The addiction module toxin RelE from Actinomycetes presents a mixed chemical problem. The site combines an exposed strand edge, nonpolar side chains and a helix crowded with charged and polar groups, so a binder has to cover greasy surface without burying polar atoms unpaired. The binder here was a nanobody (VHH), numbered sequentially along its chain, as was the target.

Target sequence: MPYIIEIMDGERYTIEIEPEVCLWLENIPAHHYVIAEQKVDRLAENATTLGEPYTRHLGGRLRELRFHLDGNAQRITYWVAPGRRIVLLPVFRKTRMRETAEVERAHAAQAACEARHVPAAEHAVYSRDIKEELR

Starting nanobody: EVQLVESGGGVVQPGGSLRLSCAASGFTFSLHSMSWVRQAPGKGPEWVSYIYFDGSITRYADSVKGRFTISRDNSKNTLYLQMNSLRPEDTALYYCAKPVYNFSANMYILSSQGTLVTVSS

Co-folded model of the target and the binder:
Amino acid sequence: MPYIIEIMDGERYTIEIEPEVCLWLENIPAHHYVIAEQKVDRLAENATTLGEPYTRHLGGRLRELRFHLDGNAQRITYWVAPGRRIVLLPVFRKTRMRETAEVERAHAAQAACEARHVPAAEHAVYSRDIKEELR
Amino acid sequence: EVQLVESGGGVVQPGGSLRLSCAASGFTFSLHSMSWVRQAPGKGPEWVSYIYFDGSITRYADSVKGRFTISRDNSKNTLYLQMNSLRPEDTALYYCAKPVYNFSANMYILSSQGTLVTVSS
Repeated sequence: MPYIIEIMDGERYTIEIEPEVCLWLENIPAHHYVIAEQKVDRLAENATTLGEPYTRHLGGRLRELRFHLDGNAQRITYWVAPGRRIVLLPVFRKTRMRETAEVERAHAAQAACEARHVPAAEHAVYSRDIKEELR
Repeated sequence: EVQLVESGGGVVQPGGSLRLSCAASGFTFSLHSMSWVRQAPGKGPEWVSYIYFDGSITRYADSVKGRFTISRDNSKNTLYLQMNSLRPEDTALYYCAKPVYNFSANMYILSSQGTLVTVSS
């Protein structure tokens, strides 16, 4: 029988997910979820080296993860928090009119996240069972 | 349910080679990154190697770099570990490991069995 184990000796960063991104992940089509999962997996494994065009610095401590879902540009903002953590902040679809406001919203979210000082050890592991959805 | 079945372990002399295989089922193998984890007698589990879902990115623990090569064949739902220049300290149970979900940092599904590699004269 398989069992679940935590292994902390690699270079991989822990992913923490703010409620907005959790809601988005629950509500996107399953094939979009798979792509988002893959992009975040790559980020977690390569947090300090993954650069453009896959990520972009947005000023201060804010960064964005960049990818496409069915040709539509998607952004997940994030920051690299102390203790080898990546906190996923607001997500948005890139459009010309909304980009500045989304970036400002993400800066506010990052500042609020940093001010809370919540330790990663209290995280709930996010998951979505999409096996049947991918048929 | 996720099933991972390792094979290819055995007893080998120092400097020898082994190739481990892992047959995966119960999930869409080609969509997920995979890892190898080992556990030496009396020690905790140790991450060994990682491969991205499409094989384009590989990573290795410092202790095995240059000696081990991870690979995958998505058409056969199989993960591999080529182990060269084996040393006595590589003696361990080897498990292929599926991340619980790609968002679940450092949480892995392992089989209860593994495949035993013993490196000794």

Each round ranked a variant against the baseline, meaning the best design up to that point. All structures and changes in binding were computational predictions, with nothing measured at the bench. Mutations are always in the nanobody, and target residues are marked as such.

## Round 1: L31D/N102T

With L31D/N102T, predicted affinity rose, and the pair entered the baseline. T102 kept the asparagine's backbone hydrogen bond to target R12 and its contact with target E37 and D41, while adding a hydrogen bond to that glutamate. D31, like the leucine, lay against target V34 and bonded through its backbone to target Q38. The new hydroxyl-to-carboxylate bond is a plausible explanation, although neither mutation was tried alone.

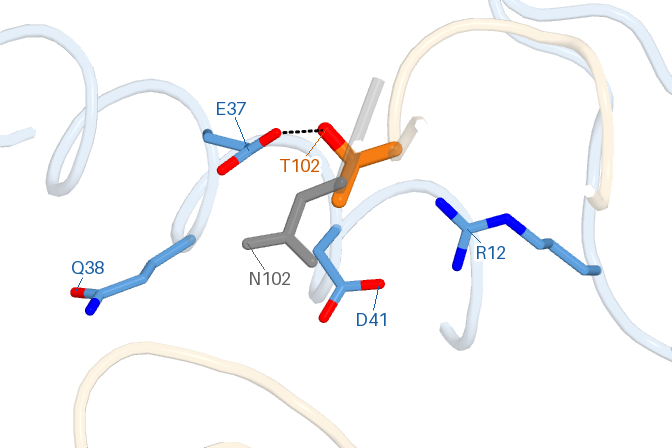
N102T beside target R12, E37, Q38 and D41, with the old side chain gray, the new one orange and target residues blue. The close-ups each come from a single predicted structure, whose polar contacts are dashed; the description keeps to bonds found in a majority of the models.

## Round 2: R59A

R59A made predicted affinity fall sharply. The arginine had formed a salt bridge with target E11, which a methyl group can neither reach nor complement. The variant could not be placed reliably on the target, so the value of that charge is an inference from the baseline structure.

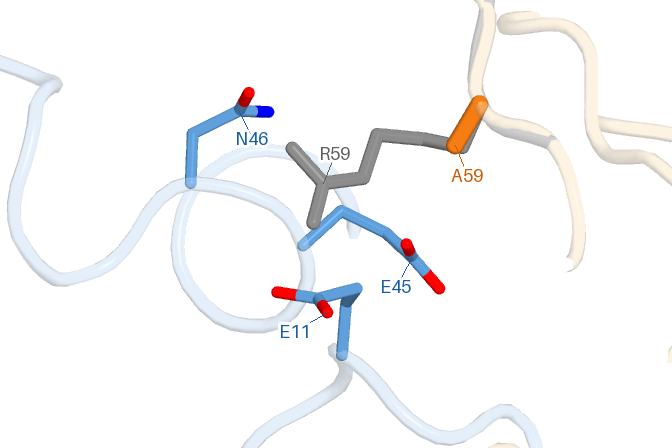
R59A laid onto the baseline pose, near target E11, E45 and N46.

## Round 3: S33Y/M107R

Predicted affinity was far lower for S33Y/M107R. In the baseline, the small S33 hydrogen-bonded to target D41, and M107 rested on target I5 and E6. A tyrosine may not fit where the serine did, but with two changes and no dependable model of the complex, the cause stayed open.

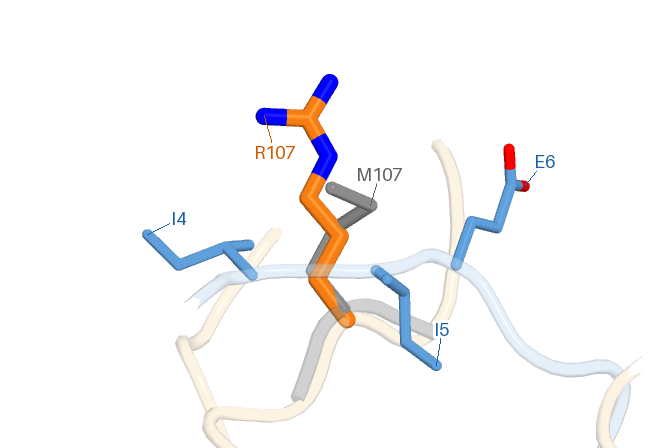
M107R superimposed on the baseline pose, alongside target I4, I5 and E6.

## Round 4: Y52E

Y52E was expected to reduce affinity greatly. The tyrosine had lain across target Q38 and R42 and hydrogen-bonded to the backbone of that glutamine. No convincing binding mode emerged for the variant. Glutamate probably suffered both from lacking the ring and from bringing negative charge near target D41.

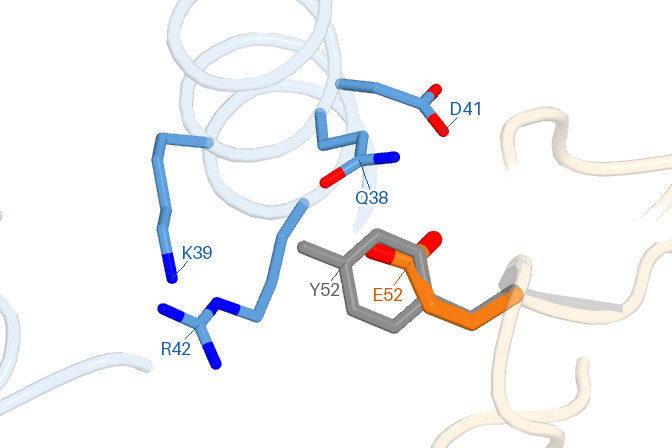
Y52E laid onto the baseline pose, with target Q38, K39, D41 and R42.

## Round 5: S33D/S104R

Predicted affinity fell steeply with S33D/S104R, and the nanobody's position became uncertain. Aspartate replaced a hydrogen-bond partner of target D41 with a like charge, while arginine added bulk where S104 had only grazed target I15 and V125. Repulsion, crowding or both could have been responsible.

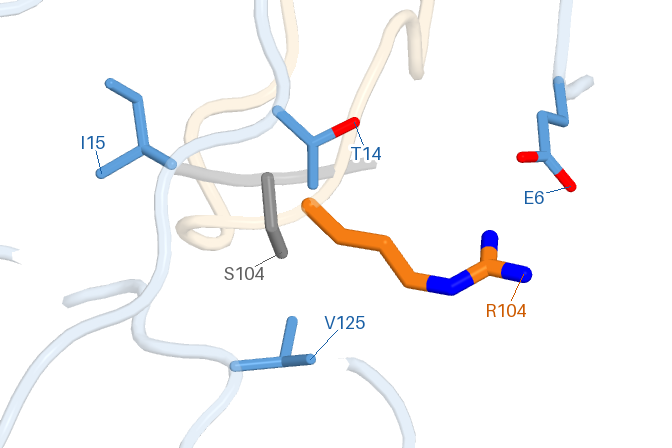
S104R overlaid on the baseline pose, among target E6, T14, I15 and V125.

## Round 6: Y52F

The conservative Y52F lowered predicted affinity. Phenylalanine still touched target R42 and now met target D41, but both the packing and the hydrogen bond with target Q38 disappeared. A new backbone bond between nanobody S112 and target M1 did not compensate. Since the loss was milder than with glutamate, the ring and the hydroxyl each seemed to contribute.

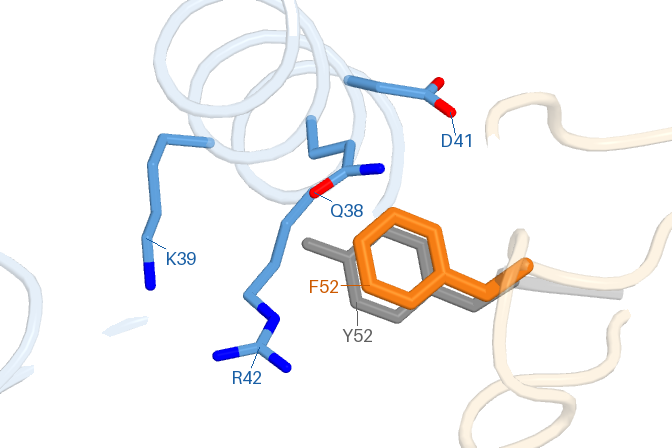
Y52F next to target Q38, D41 and R42.

## Round 7: Y50E/T102K

Y50E/T102K had much lower predicted affinity. Y50 had hydrogen-bonded to target D41 and leaned on target E45, and T102 had bonded to target E37. The variant gave no trustworthy complex to inspect. It removed both hydroxyls, and it presumably set an acid among acids and a long lysine in a space suited to threonine.

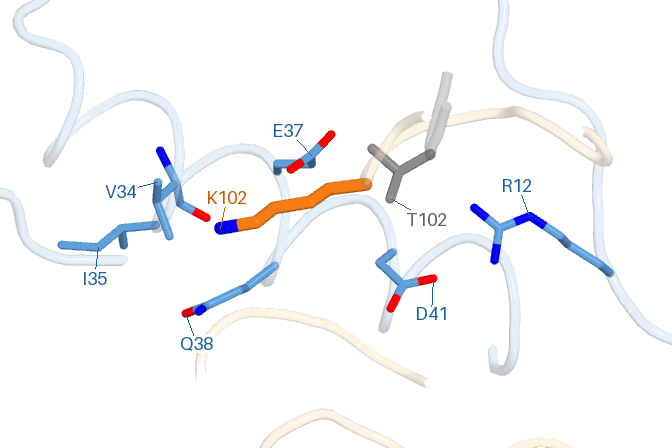
T102K laid onto the baseline pose, near target R12, E37, Q38 and D41.

## Round 8: R59K/S104G

R59K/S104G was expected to enhance affinity and was carried forward. K59 preserved the salt bridge to target E11 while also contacting target E45 and hydrogen-bonding to its backbone. G104 formed a main-chain hydrogen bond with target I15, which serine had merely brushed.

Nearby, F103 gained a backbone bond with target Y126, and T102 reached target V40 while losing its bond to target R12. Glycine may have let the loop settle closer, but the two mutations were not separated.

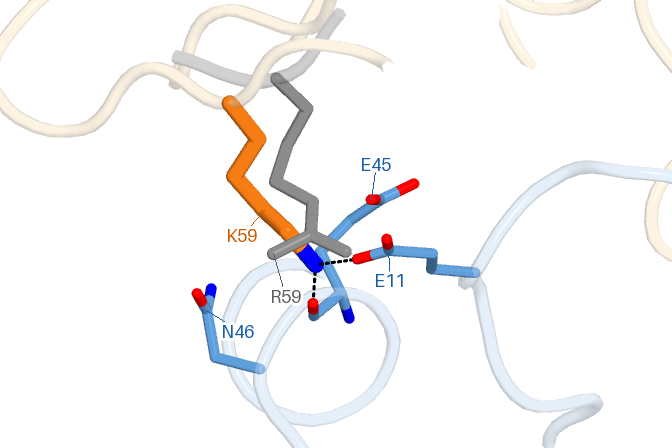
R59K with target E11, E45 and N46.

## Round 9: T102G

Predicted affinity fell with T102G. Threonine had hydrogen-bonded to target E37 and fitted against target V40 and D41, whereas glycine made only glancing contact with target Y126 and S127. Backbone bonds gained at nanobody N106 and S112 apparently could not replace that grip on the helix.

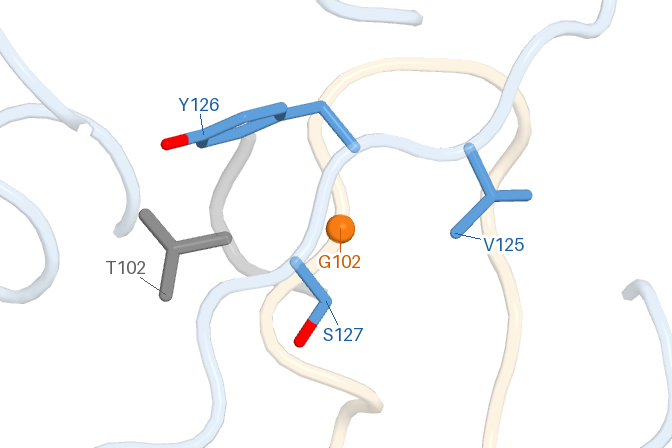
T102G with the old binder laid onto the new pose, near target V125, Y126 and S127.

## Round 10: K59N/F103L

For K59N/F103L, predicted affinity was far lower, and no bound arrangement could be modelled with confidence. The shorter, neutral asparagine could not reproduce lysine's salt bridge to target E11. Leucine replaced a ring that had filled a pocket lined by target I17, L25, Y33, E37, V40, L88 and Y126. Either loss could have mattered.

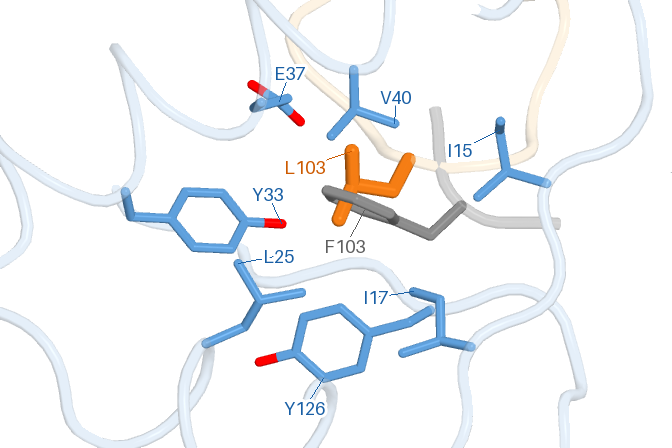
F103L among target I17, L25, Y33, V40 and Y126.

## Round 11: F103L/G104N

F103L/G104N was expected to reduce affinity. Within the pocket, L103 touched only target I17, E37 and V40, and the backbone bond to target Y126 was gone. N104 contacted target I15 and V125 and bonded to the backbone of target A124, but gave up glycine's main-chain bond to target I15. Together, the changes seemed to leave the loop less well seated.

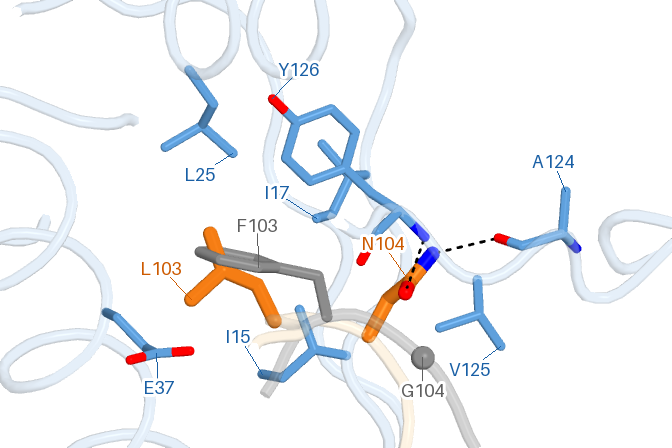
F103L/G104N with target I15, I17, E37, A124, V125 and Y126.

## Round 12: M107R

M107R on its own gave lower predicted affinity. Arginine retained methionine's contacts with target I4 and E6, reached target I5 and added a salt bridge to target E6, so the contacts do not explain the result. One possibility is that stripping water from the charged group cost more than the ion pair returned.

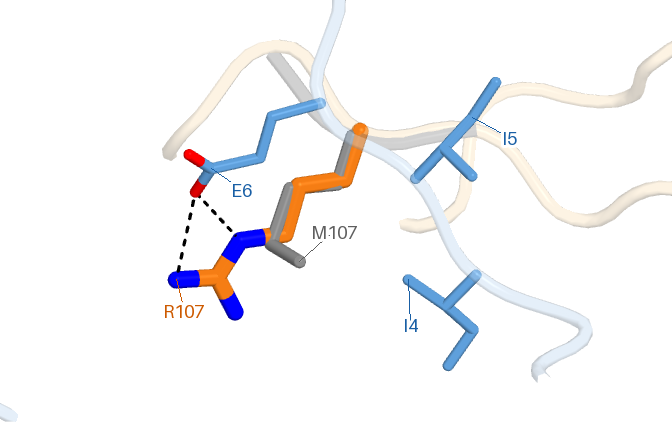
M107R against target I4, I5 and E6.

## Round 13: F103L

When F103L was made alone, predicted affinity fell. Leucine reached most of the pocket but lost target L88 and the backbone bond to target Y126, and neighbouring T102 came away from target V40 and D41. Hydrophobicity alone appeared insufficient, with the larger ring probably filling the cavity better and helping position the loop.

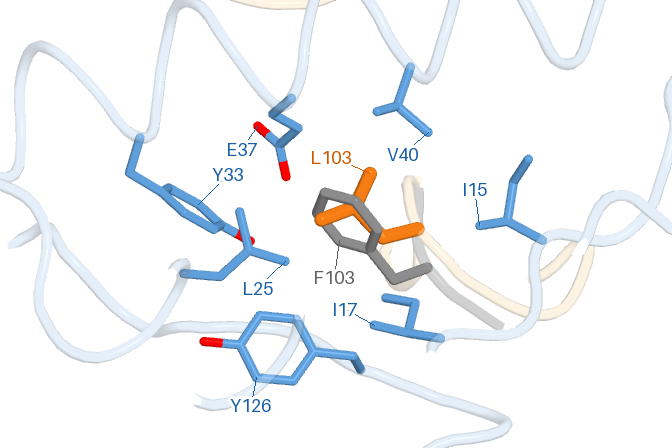
F103L surrounded by target I15, I17, L25, Y33, V40 and Y126.

## Round 14: Y101S

Predicted affinity was higher with Y101S, which joined the baseline. Tyrosine had rested on target V125 and S127. Serine kept the latter contact and hydrogen-bonded to the backbone of target Y126. T102 gained a backbone bond to target E37, and N106 exchanged a bond to target R12 for one to target I7. A short polar side chain likely suited this stretch of target backbone better than a bulky ring.

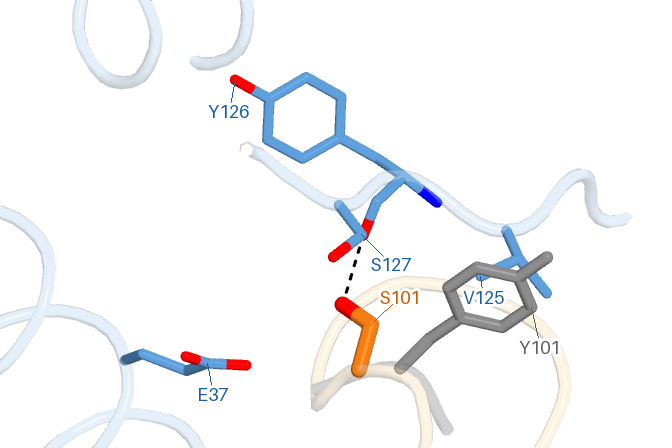
Y101S beside target E37, V125, Y126 and S127.

## Round 15: S101R/L110D

S101R/L110D brought a large fall in predicted affinity. R101 lost serine's hydrogen bond and only skimmed the target around Y126 and S127. D110 made no lasting contact, where leucine had covered target I5 and paired its backbone with target Y3. T102 also loosened its hold on the helix. Separate parts of the interface were disturbed, so neither mutation can take all the blame.

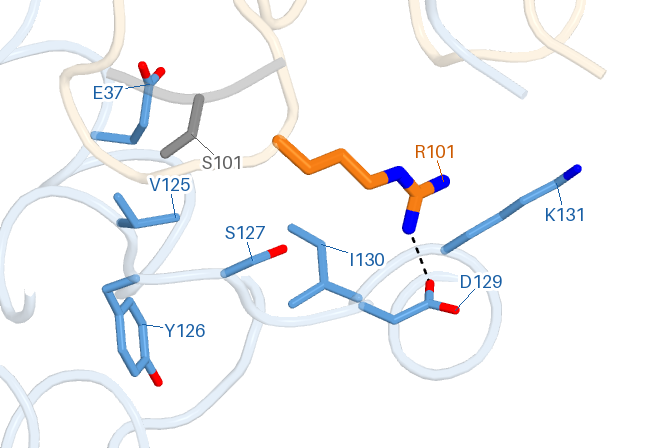
S101R near target Y126, S127, D129 and I130.

## Round 16: D31S

D31S left predicted affinity essentially unchanged, and the baseline kept D31. Serine lost the contact with target V34 but maintained the backbone hydrogen bond to target Q38. Leucine, aspartate and serine all made that bond, which suggests that the main chain mattered more here than the side chain.

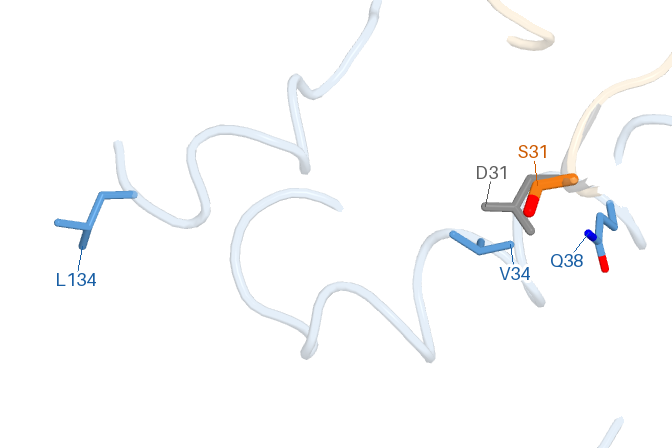
D31S with target V34, Q38 and L134.

## Round 17: Y52Q/G104Y

Y52Q/G104Y was expected to reduce affinity severely. Q52 hydrogen-bonded to target R42 but lost tyrosine's interactions with target Q38. Y104 lay against target V125 without the main-chain bond to target I15, and F103 no longer reached target L88. Both changes echoed earlier losses at these positions, though their shares could not be separated.

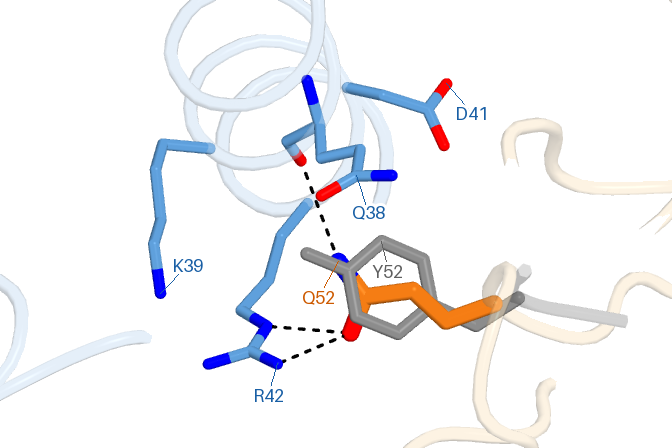
Y52Q beside target Q38, K39, D41 and R42.

## The resulting design

The top-ranked variant was the baseline set in round 14, carrying L31D/R59K/Y101S/N102T/S104G. Its predicted affinity was far higher than that of the starting nanobody, and its interface was modelled with confidence.

Final nanobody: EVQLVESGGGVVQPGGSLRLSCAASGFTFSDHSMSWVRQAPGKGPEWVSYIYFDGSITKYADSVKGRFTISRDNSKNTLYLQMNSLRPEDTALYYCAKPVSTFGANMYILSSQGTLVTVSS

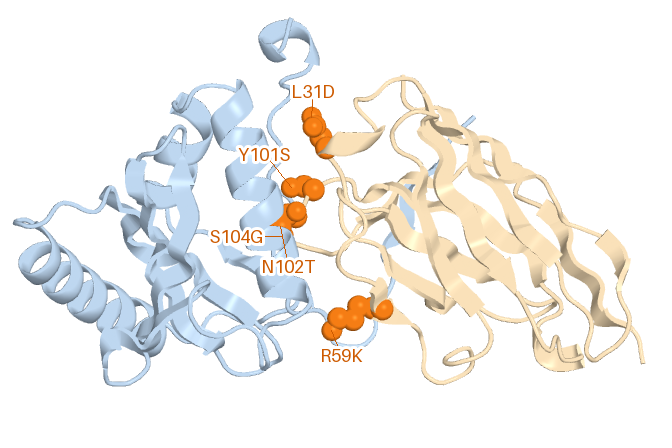
The whole final complex, with the target pale blue, the nanobody pale orange and side chains that differ from the start as orange spheres.

## What this target wants

The predictions favored a large aromatic anchor surrounded by small residues. F103 filled the target's hydrophobic pocket, S101 and T102 offered short hydroxyl side chains to the target's Y126 backbone and E37, and G104 paired with the backbone of target I15. Further along, N106, Y108 and L110 made backbone bonds with target I7, I5 and Y3, and methionine was preferred to arginine at 107.

Against the helix, the favored groups were neutral hydrogen-bond donors: S33 and Y50 for target D41, and Y52, with both ring and hydroxyl, for target Q38. Position 59 did best with a long, positive side chain near target E11 and E45, although in the final model the lysine bonded to target E45 and N46 and lacked the salt bridge. Position 31 was tolerant.

The predictions argued against shrinking F103, removing the side chain at 59 or 102, and replacing Y52. Acids at 33, 50 or 110, tyrosine at 33, long cations at 101 or 102 and larger residues at 104 also looked unfavorable, though that evidence came only from paired mutations.